Scientist: The target is a bacterial ester cyclase: MEPTEANKLVVQAYVKAFNQGDMQALRTIFAPDALVYGVLGWGSMEQVIPVWQELHNAFNIQLEVESIIAEGDEVAVRYTERGQSIGSFRGSAITDKTYEIVAMEHFVVRDGQVQRRWGARDSAAQFRQMGLSLG

The starting binder is a nanobody, numbered sequentially along its chain: EVQLVESGGGLVQAGGSLRLSCAASGSITNILFIGWYRQAPGKQRVVVASIFVPGIELYSNSVKGRFTISRDNAKNTVYLQMNSLKPEDTAVYYCWLLTRRQRDYWGQGTQVTVSS

Colleague: Every structure and binding outcome here is predicted rather than measured.

Scientist: For the first trial, what happens to binding if we go with P54T/R101K?

Colleague: It's predicted to stay roughly unchanged. In the binder's CDR2 loop, P54 rests against target T28, and threonine reaches A25 as well. In CDR3, R101 has no steady partner, while lysine forms a salt bridge with target D111. The added contacts bring no clear benefit, so the starting design remains our template.

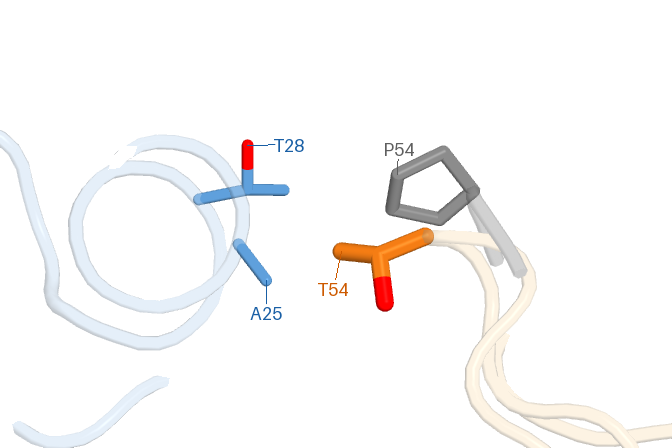
P54T beside target A25 and T28, with the old side chain gray, the new one orange and target residues blue. These views use one predicted model apiece and draw its polar contacts as dashes; the discussion ignores those that don't recur across predictions.

Scientist: Suppose we introduce F33M/W96M. What would happen?

Colleague: Binding is predicted to weaken. F33 in CDR1 covers target L9, V10 and A13, and W96 in CDR3 lies against target M1 and L9. With two methionines, the binder has no reliable placement. Flexible chains may replace broad rings poorly, though this trial can't separate the mutations.

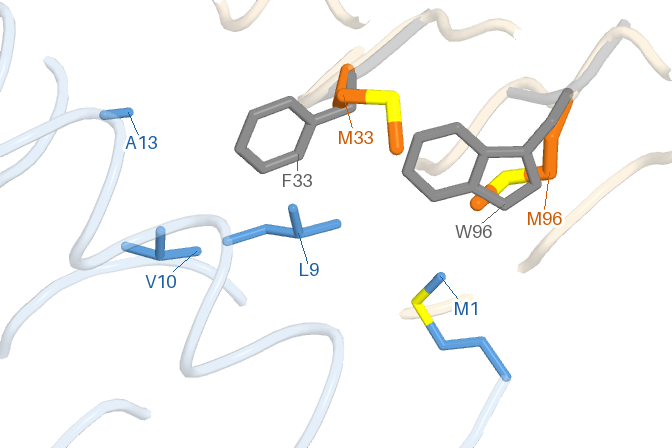
F33M/W96M laid onto the template's pose, with target M1, L9, V10 and A13.

Scientist: Does the L32E variant outperform the template?

Colleague: No, it's predicted to underperform. L32 in CDR1 sits against target loop residue G112, and the glutamate variant can't be placed with confidence. A negative charge may be costly beside a glycine, which has no side chain to compensate it.

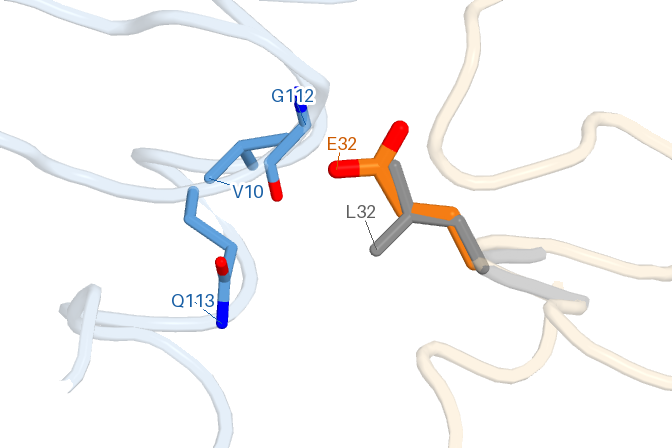
L32E laid onto the template's pose, with target V10, G112 and Q113.

Scientist: Will the target be bound less tightly after I56T?

Colleague: Yes, less tightly, by the prediction. I56 in CDR2 nestles against target K16, A17 and A25. Threonine keeps the branching but adds a hydroxyl, and the pose becomes uncertain. Two alanines and a lysine's hydrocarbon stem probably prefer a nonpolar neighbor.

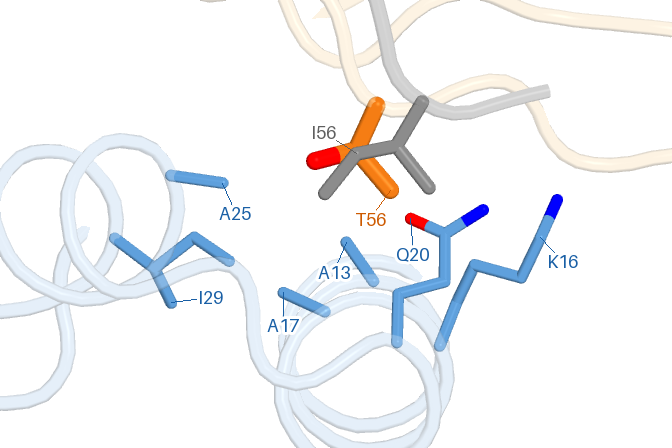
I56T among target A13, K16, A17 and A25.

Scientist: Should P54F/I56N be avoided?

Colleague: Yes, predicted binding drops. The proline on target T28 becomes a bulky ring, and the isoleucine on target K16, A17 and A25 becomes a polar amide. No dependable pose emerges, and either mutation could be responsible.

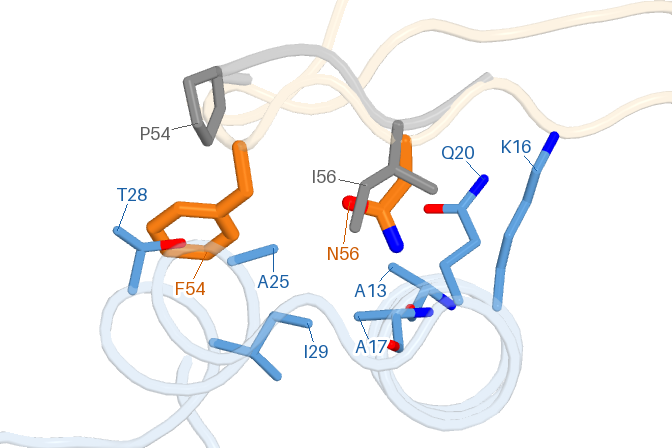
P54F/I56N laid onto the template's pose, with target K16, A17, A25 and T28.

Scientist: What happens if we go with L58I?

Colleague: Modelled binding gets weaker. L58 in CDR2 lies along a target helix at Q12, A13 and K16, while the variant's placement is unclear. Isoleucine is equally large and similarly greasy but branches nearer the backbone, so shape seems to matter here.

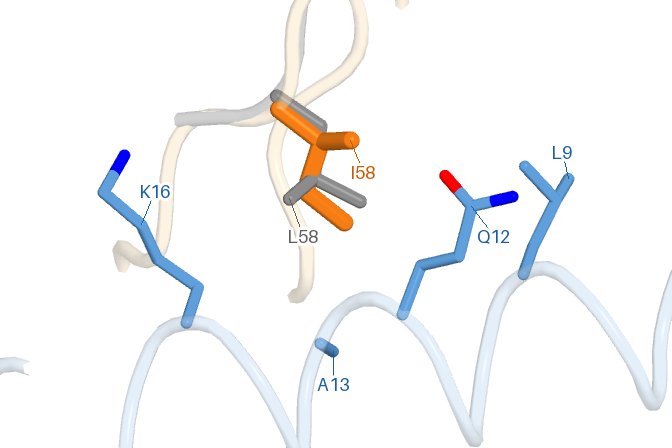
L58I beside target L9, Q12, A13 and K16.

Scientist: Suppose W96M is introduced alone. What then?

Colleague: Binding is expected to weaken. The tryptophan covers target M1 and L9, and replacing it is enough to leave the pose in doubt, even with binder F33 intact. Its broad, rigid face probably supplies packing that methionine can't.

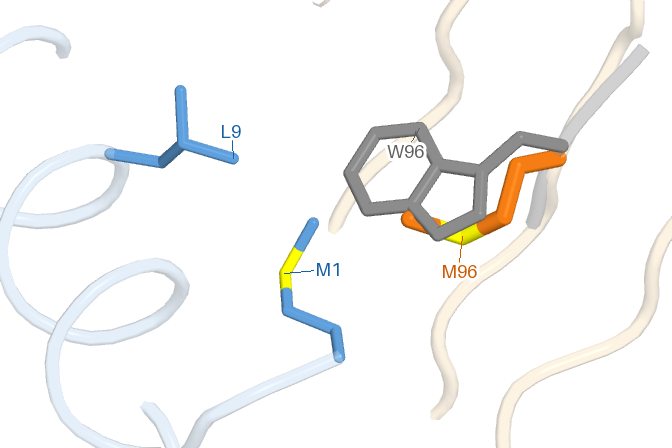
W96M laid onto the template's pose, with target M1 and L9.

Scientist: Is it fair to say that L32N/I56V outperforms the template?

Colleague: Yes, in the prediction it does. N32 keeps leucine's contact with target G112 and adds a hydrogen bond to its backbone. V56 stays nonpolar, touching target A13 and K16 instead of K16, A17 and A25. Binder Q102 also picks up target A6. Either mutation may contribute, and both go into the new template.

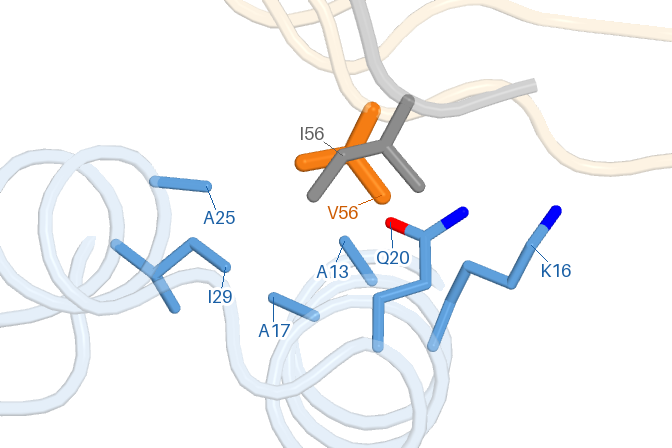
I56V among target A13, K16, A17 and A25.

Scientist: Will the target be held less tightly after P54G/D104E?

Colleague: No, more tightly, as modelled. Glycine only grazes target T28, where proline rested. E104 in CDR3 keeps aspartate's hydrogen bond to the backbone of target M1, and its longer chain also leans on that residue. Binder R100 gains contact with target D111. The credit can't be divided, and both mutations carry forward.

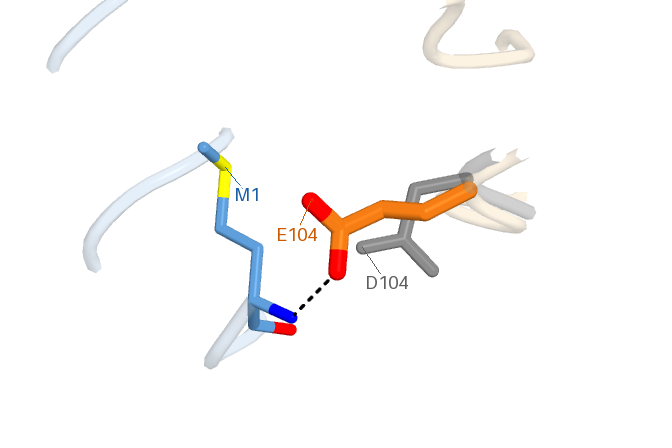
D104E beside target M1.

Scientist: Should we avoid F52H?

Colleague: No, it greatly boosts predicted binding and joins the template. Both rings at this CDR2 position touch target A13, T28 and I29, so the local contacts don't explain the gain. Elsewhere, binder V56 reaches target A17 and binder L58 reaches target L9. Binder R100 trades its contact with target D111 for a backbone hydrogen bond to G112. Perhaps the smaller ring lets the whole interface settle.

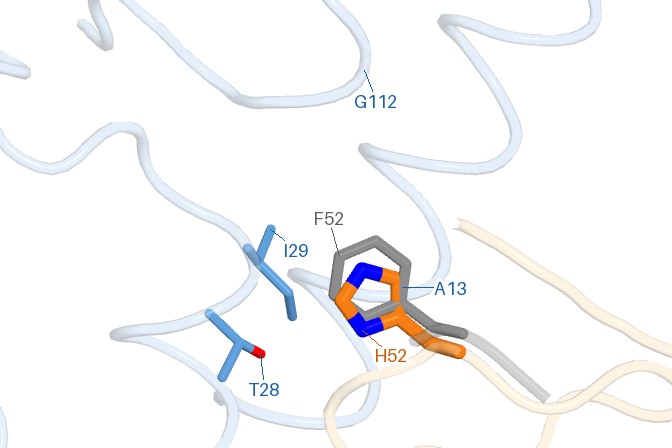
F52H with target A13, T28, I29 and G112.

Scientist: What happens to binding with F33Q/E104D?

Colleague: It's predicted to get much weaker, with no trustworthy pose. Glutamine replaces the ring on target L9, V10 and A13, and aspartate shortens the chain touching target M1. I suspect the polar amide on that hydrophobic patch, since earlier templates accommodate D104, but the trial doesn't isolate it.

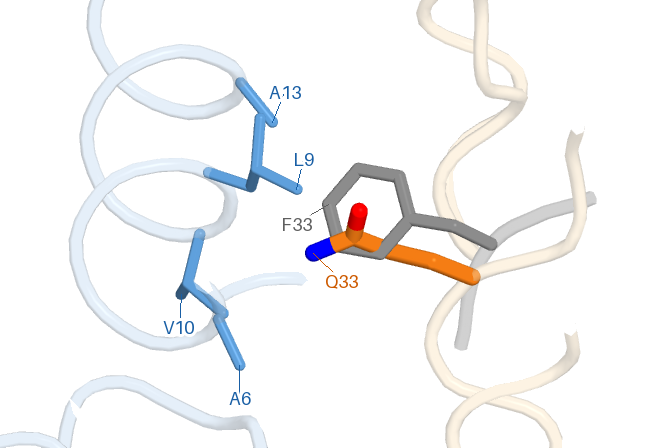
F33Q beside target A6, L9, V10 and A13.

Scientist: Suppose we introduce L58M/Q102Y. How would binding respond?

Colleague: The prediction shows little change. M58 keeps target Q12 and A13 but loses L9 and K16. Y102 in CDR3 preserves glutamine's contacts with target P3 and A6 and its hydrogen bond to N7, adding a backbone hydrogen bond with M1. Nearby binder residues gain contacts with target M1 and D111. Gains and losses may cancel, and the template stays.

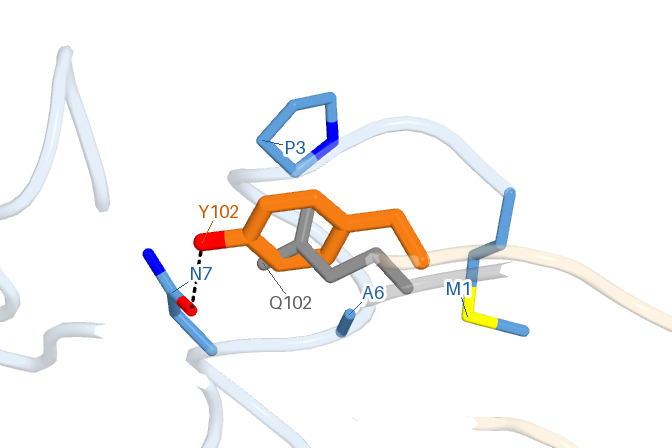
Q102Y with target M1, P3, A6 and N7.

Scientist: Does G54R/R101K outperform the template?

Colleague: No, it's predicted to do far worse. R54 presses on target A25 and T28, which glycine only brushes, and K101 turns a glancing contact with target D111 into a salt bridge. But binder N32, V56 and L58 lose their packing against target G112, A17 and L9, respectively. Since R101K appears harmless alongside P54T, arginine's bulk at 54 is the likelier cause.

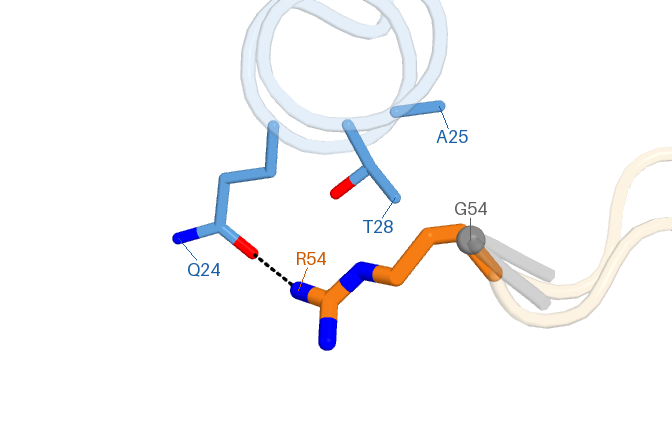
G54R beside target Q24, A25 and T28.

Scientist: Will binding be less tight after L58R?

Colleague: Yes, that's the prediction. Arginine hydrogen-bonds to target Q12 but gives up leucine's packing across L9, Q12, A13 and K16. Binder E57 also loses its backbone hydrogen bond to target K16. One polar link apparently can't replace that fit.

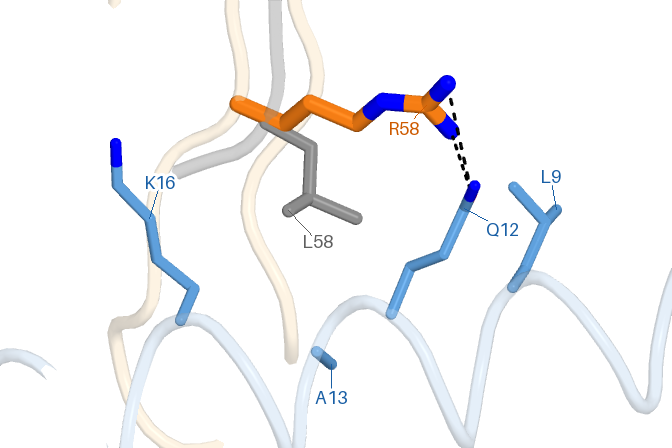
L58R beside target L9, Q12, A13 and K16.

Scientist: Is V56N one to avoid?

Colleague: Yes, computed binding drops sharply. Valine touches target A13, K16 and A17. Asparagine keeps the last two and hydrogen-bonds to the backbone of A13. Binder R101 gains a salt bridge with target D111, while binder L58 loses target L9. As with threonine here, taking a polar group out of water probably costs more than it returns.

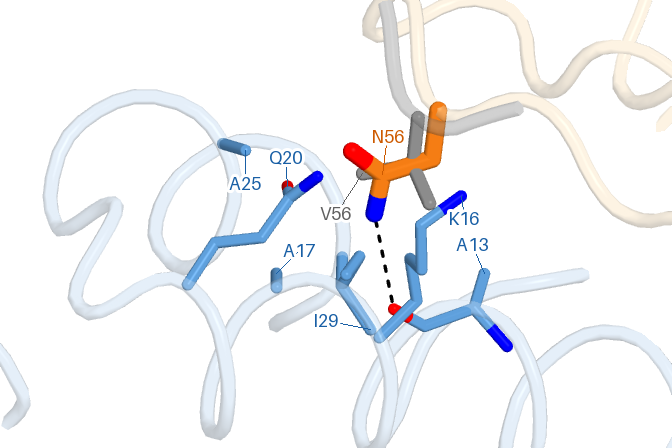
V56N among target A13, K16, A17 and A25.

Scientist: What happens if we go with G54F?

Colleague: Predicted binding gets far weaker. Glycine skims target A25 and T28, whereas phenylalanine finds no steady partner and the binder adopts a different pose. The template's arrangement probably lacks room for the ring.

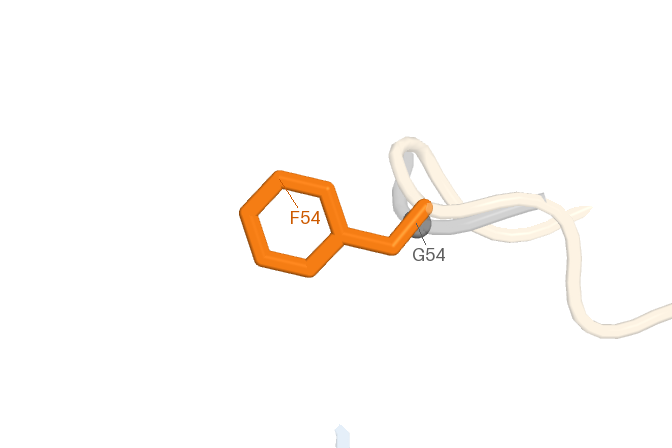
G54F with the template laid onto the variant's pose and no target residue near enough to draw.

Scientist: Suppose G54R/L58I goes in. What would happen?

Colleague: Binding is expected to weaken greatly, and the pose changes again. R54 has no stable contact, and residue 58 leaves target L9, Q12, A13 and K16 for Q47 and P50. Both bulk at 54 and altered branching at 58 may disfavor the original fit.

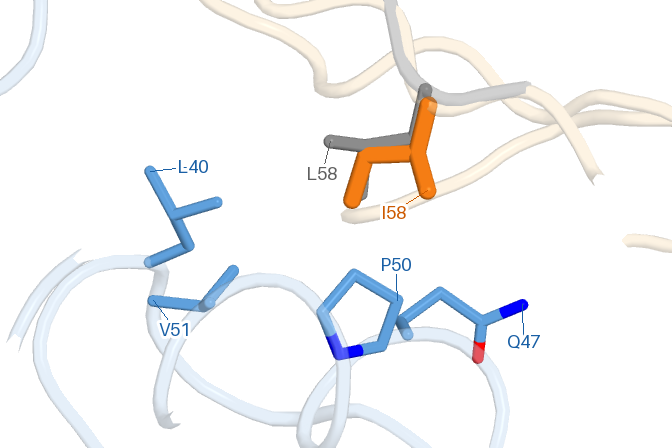
L58I with the template laid onto the variant's pose, near target L40, Q47, P50 and V51.

Scientist: Would you say H52T/G54P outperforms the template?

Colleague: No, it's predicted to fall far short, without a convincing pose. Threonine removes the ring against target A13, T28 and I29, while proline stiffens the backbone near target A25 and T28. The starting design accommodates P54, so I suspect the lost ring, though neither mutation is tested alone.

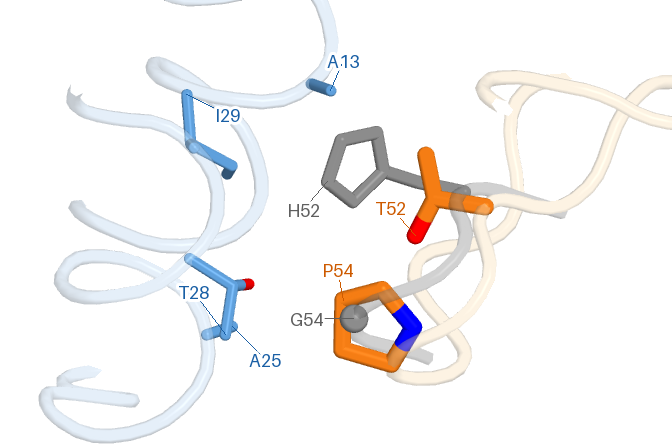
H52T/G54P with target A13, A25, T28 and I29.

Scientist: Which design is best overall?

Colleague: The one carrying L32N/F52H/P54G/I56V/D104E. It's predicted to bind far better than the start, with a confidently modelled interface.

Its sequence is: EVQLVESGGGLVQAGGSLRLSCAASGSITNINFIGWYRQAPGKQRVVVASIHVGGVELYSNSVKGRFTISRDNAKNTVYLQMNSLKPEDTAVYYCWLLTRRQREYWGQGTQVTVSS

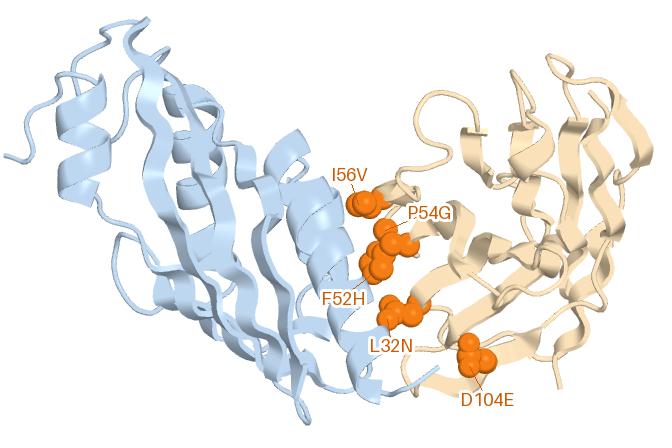
The final complex, with the target pale blue, the binder pale orange and side chains that differ from the start as orange spheres.

Scientist: So what does this target want from a binder?

Colleague: The predictions favor well-shaped nonpolar side chains along the target's helical face from L9 to A17: aromatic F33 and W96, compact V56, and leucine at 58. Histidine at binder position 52, against target A13, T28 and I29, is the one gain traceable to a single mutation.

Around that core, they favor hydrogen bonds from binder N32 and R100 to the backbone of target G112, from binder E104 to the backbone of target M1, from binder Q102 to target N7, and from the backbone of binder E57 to target K16.

They also favor keeping binder position 54 small. They disfavor polar residues at 56, isoleucine or arginine at 58, glutamate at 32, and losing the ring at 96, and probably those at 33 and 52. An extra salt bridge or hydrogen bond isn't expected to help when it comes at the expense of the central packing.